The target is phosphoglycolate phosphatase. The site considered here is a patch of helices and loops that mixes hydrophobic side chains with histidines, charged residues and exposed backbone. The binder is a 77-residue minibinder with three helices.

Target sequence: MTSDKVAILFDIDGTLIVTDGAGSTSWSMAFKEIYNIDAQIDRYSDIGMTDPEVARRTFEAVIGRAPTKAEFSRLLERRMHYLTESVQDSKGYHVLPGVEDLLPKLIAQGYLLGLVTGNLEAAAHIKLHRASLNRFFSFGGYGSDSPSRTELTILAMRRANVIYGGSITHDEFIAIGDTPNDIIAAHEAGIECIAVASHKYDVDTLKAAGADFVLASLLDELPFKLKM

Starting binder: MRRRRRTPEERERERRLLEAILERLDRGDDYSTDIANNLLLFVLRGDSPEEREAIMKFIDAMSAEEIRRIAEELLRE

The two are predicted to dock like this:
């Protein structure tokens, strides 16, 4: 039996939304503009990897050396420009089942909602903007903060405490994600994780990865209650 | 009325939230209004799900200018 909760930390890609390749497309467009190279982003990225890691790995693989600080910054800036267009233009972009009904309900119930994501903060907001979902989230741990998803989770928890007044204990947080990396990061940060089999990992895989609860989708009833 | 009954800790938290709202609006992001709305919801927080829904609808209709004005006014209290 899980404790009552105060704050919920959501992953974005594969948990709230699917951008259907817009993330990879925007990287490809940035590499083409700056270096005239057709980079195959999917070859150098894994699900749950942070944006800086994707950028660095792809640059090193395609250019053959580490980027300078200036090159790295320009790549990220140009990628953000292209991401705005590619997210808006993505025909396969969609909000995952249950999300549009769940988020307003959680806010009305009194939960504090935040993000834990490998996206840069700007990228996270661009992706959520198309579906009008930014309004539900007031803080997060973003890929711009650290390459470690565990550190992003801890930072999100600290930011929640700053907003709320520093009274949320670890057992009053719960993470919601769709990958084994989400589960590992939550557990390393000392909090429970709900895994949703809504994307690339099935129920059995998520259970084997150690999720505290596994849901088929966010249409399913959440296994916790608001602390009051 | 409810704001007059706040503890010192609650008043300080609301002040920090209001400052965070203004800081977010100062960034000028395309998403500033949506994020500021969420923070303002925690300032105006209702005592029941019904009150929170009503406040959320109220805030959803606000522009960035209206949110800034309200946040500045509440900081003066």
């Amino acid at each position: 039996m899980t404790s009552d909760k105060v704050a919920i930390l959501f992953d974005i890609d594969g948990t709230l939304i699917v951008t259907d390749g817009a993330g990879s497309t925007s990287w490809s467009m940035a590499f083409k503009e700056i270096y005239n190279i057709d980079a195959q982003i999917d070859r150098y990225s894994d699900i749950g990897m942070t944006d800086p890691e994707v950028a660095r790995r792809t640059f090193e693989a395609v250019i053959g050396r580490a980027p300078t600080k200036a090159e790295f910054s320009r790549l990220l800036e140009r990628r953000m420009h292209y991401l705005t267009e590619s997210v808006q233009d993505s025909k396969g972009y969609h909000v995952l089942p249950g999300v549009e009904d769940l988020l307003p309900k959680l806010i009305a119930q009194g939960y504090l909602l935040g993000l834990v994501t490998g996206n840069l903060e700007a990228a996270a907001h661009i992706k959520l903007h198309r579906a009008s979902l930014n309004r539900f989230f007031s803080f997060g741990g973003y890929g711009s903060d650290s390459p470690s998803r565990t550190e992003l989770t801890i930072l999100a928890m600290r930011r929640a405490n700053v907003i709320y007044g520093g009274s949320i204990t670890h057992d009053e947080f719960i993470a919601i994600g769709d990958t084994p990396n989400d589960i590992i990061a939550a557990h390393e940060a000392g909090i429970e994780c709900i895994a949703v089999a809504s994307h690339k990992y099935d129920v059995d895989t998520l259970k084997a990865a150690g999720a505290d609860f596994v849901l088929a989708s966010l249409l399913d009833e959440l296994p916790f209650k608001l602390k009051m | 009325m409810r704001r007059r009954r706040r503890t010192p800790e609650e008043r300080e938290r609301e002040r920090r939230l209001l400052e965070a709202i203004l800081e977010r609006l100062d960034r000028g992001d395309d998403y500033s209004t949506d994020i500021a709305n969420n923070l303002l919801l925690f300032v105006l927080r209702g005592d029941s799900p019904e009150e929170r829904e009503a406040i959320m609808k109220f805030i959803d209709a606000m522009s960035a200018e209206e949110i800034r004005r309200i946040a500045e006014e509440l900081l003066r209290e």

Every structure and every effect on binding described here comes from computation, not experiment. Each design is made from, and compared with, the template, meaning the best design so far.

## Design 1: R13M/R52W

Both binder arginines hydrogen-bond to the target's backbone, Arg13 at Tyr164 and Arg52 at Ala108 and Gln109. With methionine and tryptophan in their places, the design comes out behind in the prediction. No reliable bound arrangement emerges. The loss of hydrogen-bond donors may matter, but the two replacements cannot be judged separately.

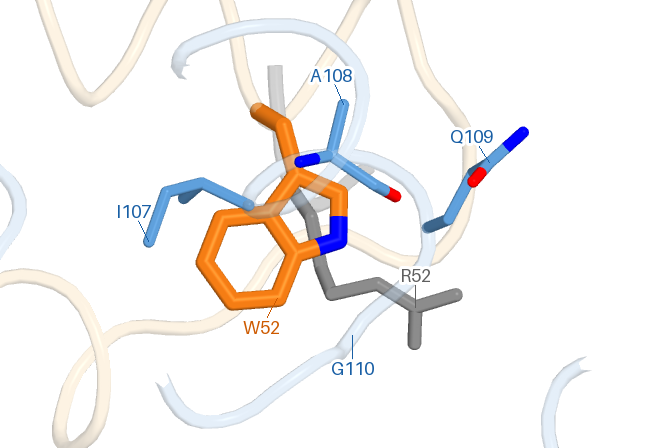
R52W beside target Ile107 to Gly110, with the old side chain gray, the new one orange and target residues blue. These views use one predicted model apiece and draw its polar contacts as dashes; only those that persist from model to model count as bonds in the text.

## Design 2: F42H

Binder Phe42, on the second helix, rests against target Leu112. Histidine comes out ahead in the prediction and enters the template. It touches the same leucine, so the contacts do not explain the gain, though a smaller, more polar ring may suit a partly exposed position.

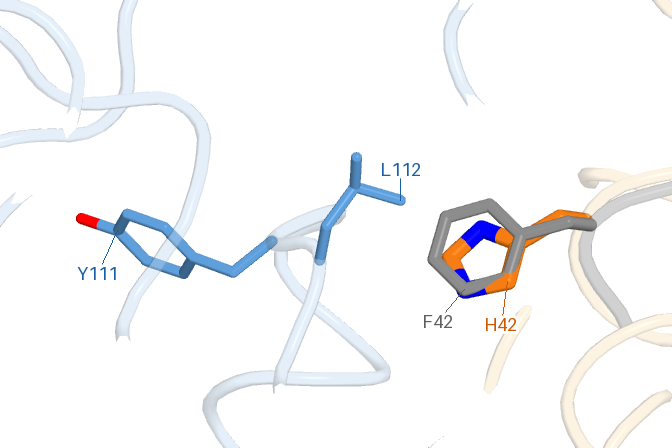
F42H beside target Tyr111 and Leu112.

## Design 3: R13Y/R24E/P49V

In the template, Arg13 lies against target Tyr164, Arg24 forms a salt bridge with target Glu121, and Pro49 meets target Ala108. The prediction puts this design behind. Tyr13 touches target Ile163 and Tyr164, Val49 only grazes the surface, and Glu24 has no lasting partner. Reversing the charge opposite a glutamate is a plausible cause, though it is not tested alone.

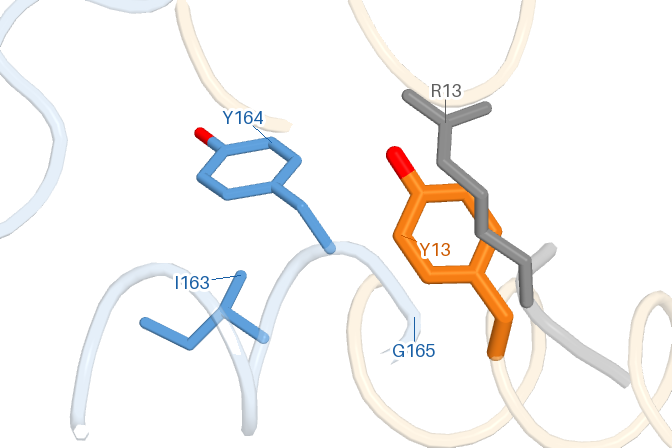
R13Y beside target Ile163, Tyr164 and Gly165.

## Design 4: R13P/N38D

Binder Asn38 hydrogen-bonds to target Ser138 and to the backbone of target Arg135 and Phe136, while binder Arg13 touches target Tyr164. The pair of replacements comes out far behind in the prediction. The binder sits differently, with Pro13 against target Ala208 and Asp38 near the like charge of target Asp46. Aspartate lacks asparagine's hydrogen-bond donor and proline disturbs helices, so either could undo the original fit.

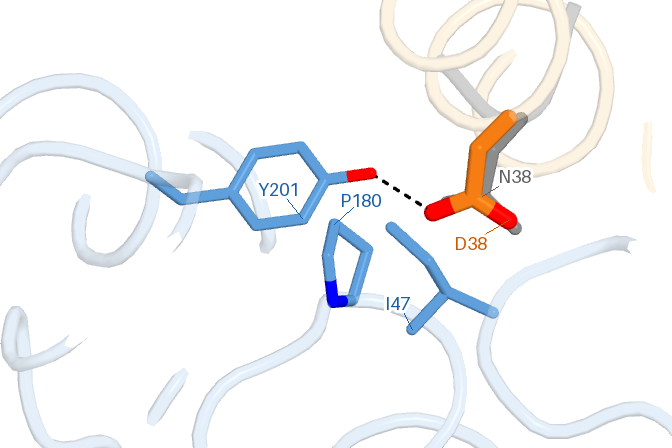
N38D near target Ile47, Pro180 and Tyr201, with the old binder laid onto the new pose.

## Design 5: M56S

Met56, on the binder's third helix, leans on target Ile107. Serine leaves the design behind in the prediction. It makes no persistent contact, probably because it is too short and polar for this hydrophobic spot.

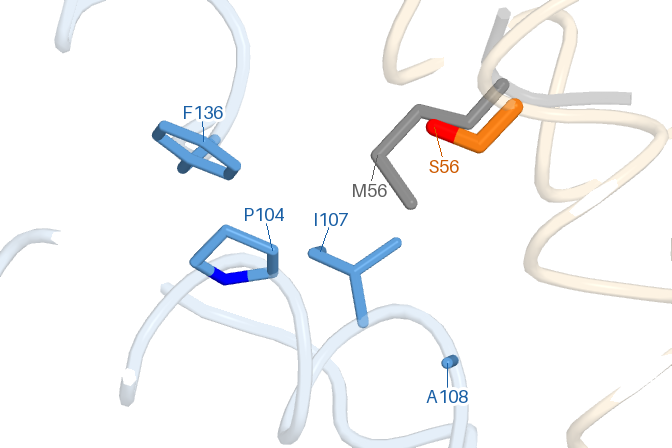
M56S beside target Pro104, Ile107, Ala108 and Phe136.

## Design 6: Y31W

Binder Tyr31 sits against target His125 and Asn134. With tryptophan, the design comes out ahead in the prediction and becomes the template. Trp31 keeps both partners and adds target Ile126 and His129, suggesting that the broader ring covers this surface better. Elsewhere, binder His42 reaches target Ile163, and binder Arg45 hydrogen-bonds to the backbone of target Tyr164, against which binder Arg13 no longer rests.

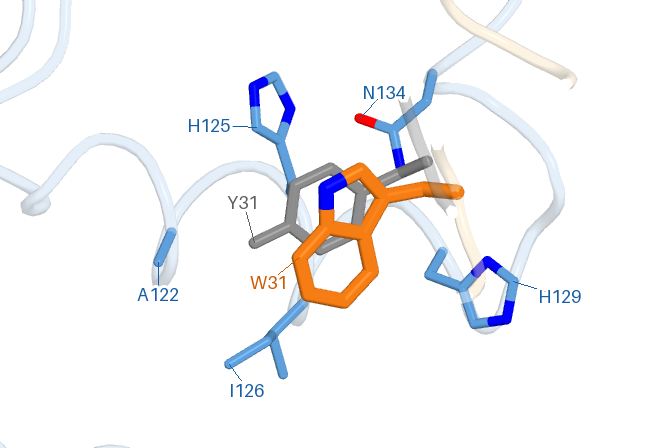
Y31W beside target His125, Ile126, His129 and Asn134.

## Design 7: W31T

Threonine replaces the binder tryptophan that spans target His125, Ile126, His129 and Asn134. The result falls far behind in the prediction. The binder cannot be placed with confidence, which suggests that the large ring helps anchor it.

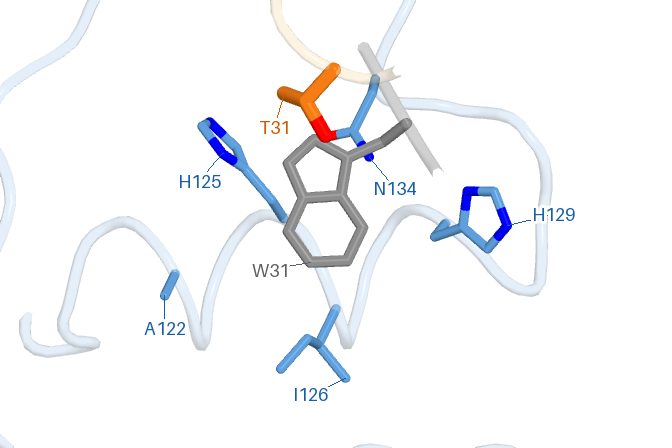
W31T beside target His125, Ile126, His129 and Asn134.

## Design 8: R13W/M56I/D60T

The template's Arg13 hydrogen-bonds to the target backbone at Ile163 and touches Gly165. Its Met56 covers target Pro104 and Ile107, and its Asp60 forms a salt bridge with target Arg135. Together the replacements come out behind in the prediction. Trp13 bonds to the backbone of target Val162 and Ile163, and Ile56 meets target Ile107 and Ala108, but Thr60 finds no steady partner. The lost salt bridge may outweigh the added contacts.

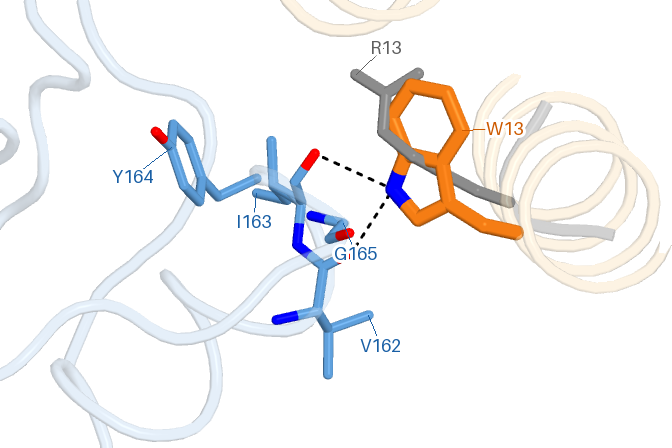
R13W beside target Val162 to Gly165.

## Design 9: W31S

Binder Trp31, lying across target His125, Ile126, His129 and Asn134, becomes serine. In the prediction this design is far behind. Of those four partners, Ser31 keeps only His125. As with threonine, a small hydroxyl side chain seems unable to stand in for an aromatic face.

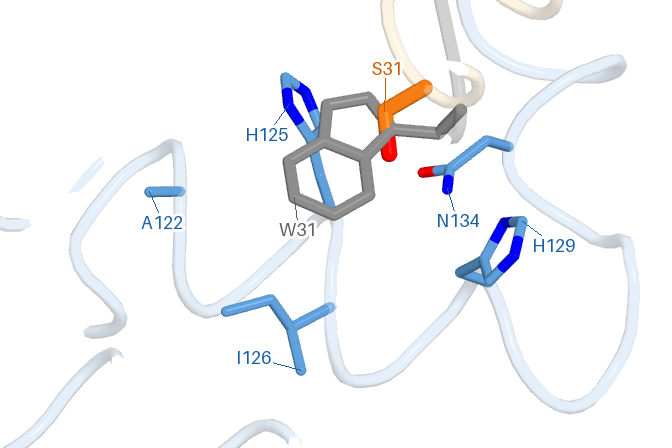
W31S beside target His125, Ile126, His129 and Asn134.

## Design 10: D30F/N37K/E53L

On the binder, loop residue Asp30 touches target His129, Asn37 has no regular partner, and Glu53 meets target Ala108. This design comes out ahead in the prediction, and all three replacements carry forward. Phe30 spreads over target Thr84, Ile126 and His129, Leu53 stays on target Ala108, and Lys37 remains free. Binder Trp31 trades target His129 and Asn134 for Ala122. Added hydrophobic contact is a likely reason, although no single replacement can be credited.

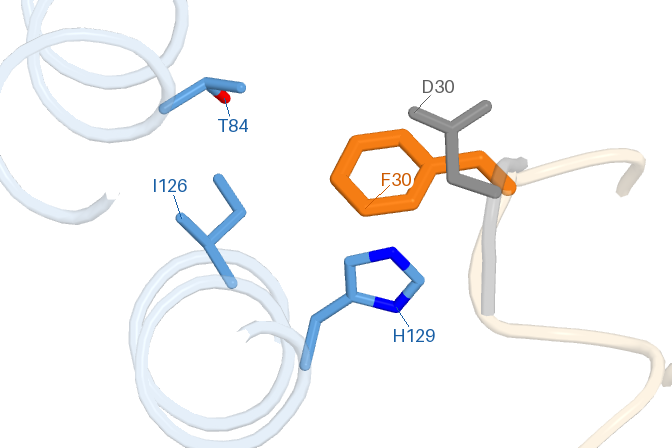
D30F beside target Thr84, Ile126 and His129.

## Design 11: L17I/D29G/F30P

In the template, Leu17 touches target Tyr164, Asp29 makes no lasting contact, and Phe30 covers target Thr84, Ile126 and His129. The prediction places the combination behind. Ile17 keeps its partner, but neither Gly29 nor Pro30 engages the target. Losing the ring, or reshaping the loop, probably accounts for the setback.

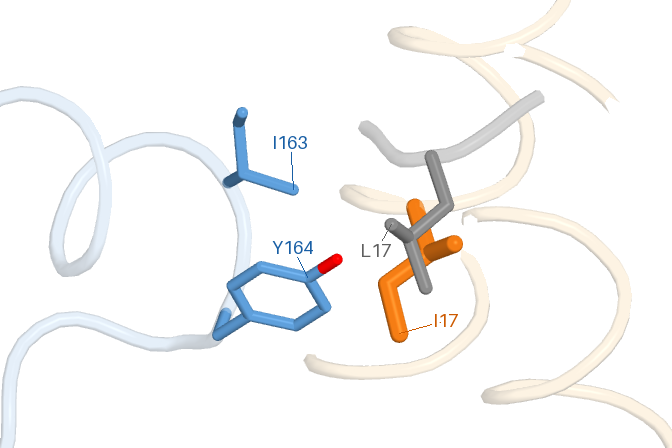
L17I beside target Ile163 and Tyr164.

## Design 12: D34Q/R52E

Binder Asp34 lies against target Asn134 and Arg135. Binder Arg52 hydrogen-bonds to the backbone of target Ala108 and touches target Gly110. Replacing both puts the design far behind in the prediction, with no dependable model of the complex. Removing an acid near a target arginine and adding one near backbone carbonyls could each be unfavorable.

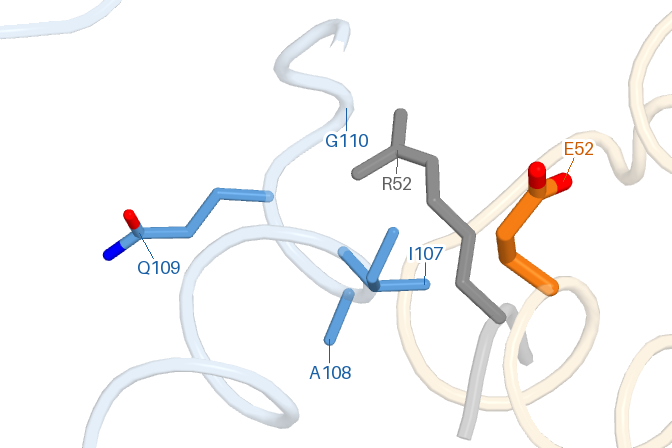
R52E beside target Ile107 to Gly110.

## Design 13: L17Y

Leu17, on the binder's first helix, rests on target Tyr164. Tyrosine comes out behind in the prediction. It contacts target Ile163 instead, and binder Asn38 loses its packing against target Phe136. The ring may be too bulky to sit where leucine does.

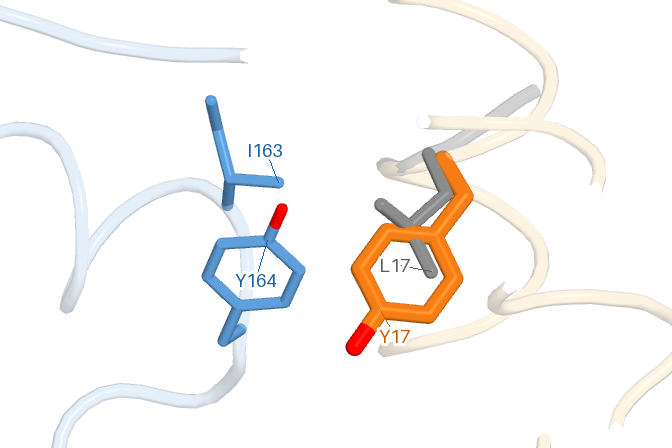
L17Y beside target Ile163 and Tyr164.

## Design 14: D34R/I35Q/P49E

The template's Asp34 meets target Asn134 and Arg135, its Ile35 meets target His125 and Ser138, and its Pro49 meets target Ala108. The design lands far behind in the prediction, and its position on the target is uncertain. Binder Arg34 may repel target Arg135, while the other two replacements bring polar groups to positions that supply nonpolar contact.

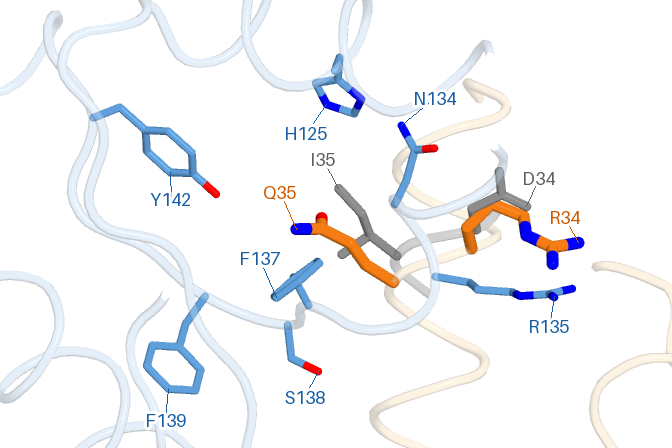
D34R/I35Q beside target His125, Asn134, Arg135 and Ser138.

## Design 15: L17I/R52V

Binder Leu17 touches target Tyr164, while binder Arg52 hydrogen-bonds to the backbone of target Ala108 and reaches target Gly110. The two branched replacements come out ahead in the prediction and are kept. Ile17 contacts both target Ile163 and Tyr164, and Val52 settles against target Ile107 and Ala108. Compact hydrophobic packing may more than repay the lost hydrogen bond. L17I also appears in design 11, but is never tested alone.

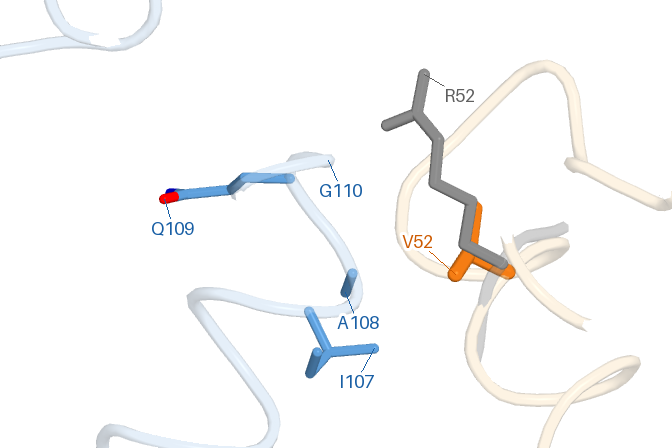
R52V beside target Ile107 to Gly110.

## What the target asks of a binder

Design 15 is the best overall, far ahead of the starting binder in the prediction. It carries L17I/D30F/Y31W/N37K/F42H/R52V/E53L.

Final binder: MRRRRRTPEERERERRILEAILERLDRGDFWSTDIAKNLLLHVLRGDSPEEVLAIMKFIDAMSAEEIRRIAEELLRE

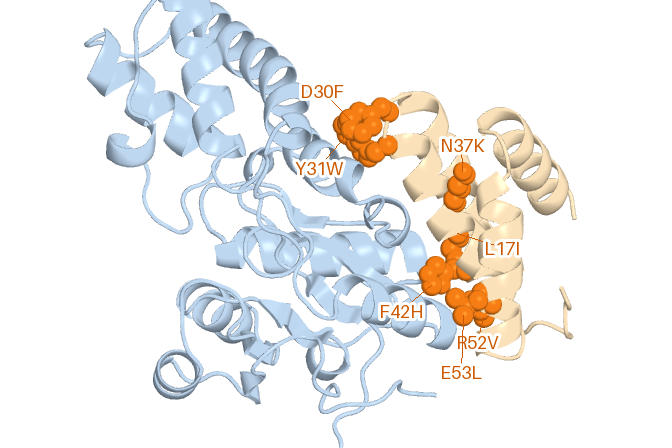
The final complex, with the target pale blue, the binder pale orange and side chains that differ from the start as orange spheres.

The predictions favor large aromatic side chains at binder positions 30 and 31, over the target helix bearing His125, with the clearest evidence for Trp31. They also favor histidine over phenylalanine at 42, beside target Leu112. Aliphatic residues suit the flanks: binder Ile17 against target Ile163 and Tyr164, and binder Val52 and Leu53 around target Ala108. At 56, methionine is preferred to serine.

The favored designs also retain a set of polar contacts, although these are tested only in combination or not at all. Binder Asn38 hydrogen-bonds to target Ser138 and nearby backbone, and binder Arg13 to the backbone of target Tyr164. Binder Arg24 and Arg27 pair with target Glu121, and binder Asp60 pairs with target Arg135, with binder Asp34 close by.

The predictions disfavor small polar residues at binder positions 31 and 56, and tyrosine at 17. Less directly, they argue against reversed charges at 24 and 34, aspartate at 38, glutamate at 52, and proline at 13 or 30.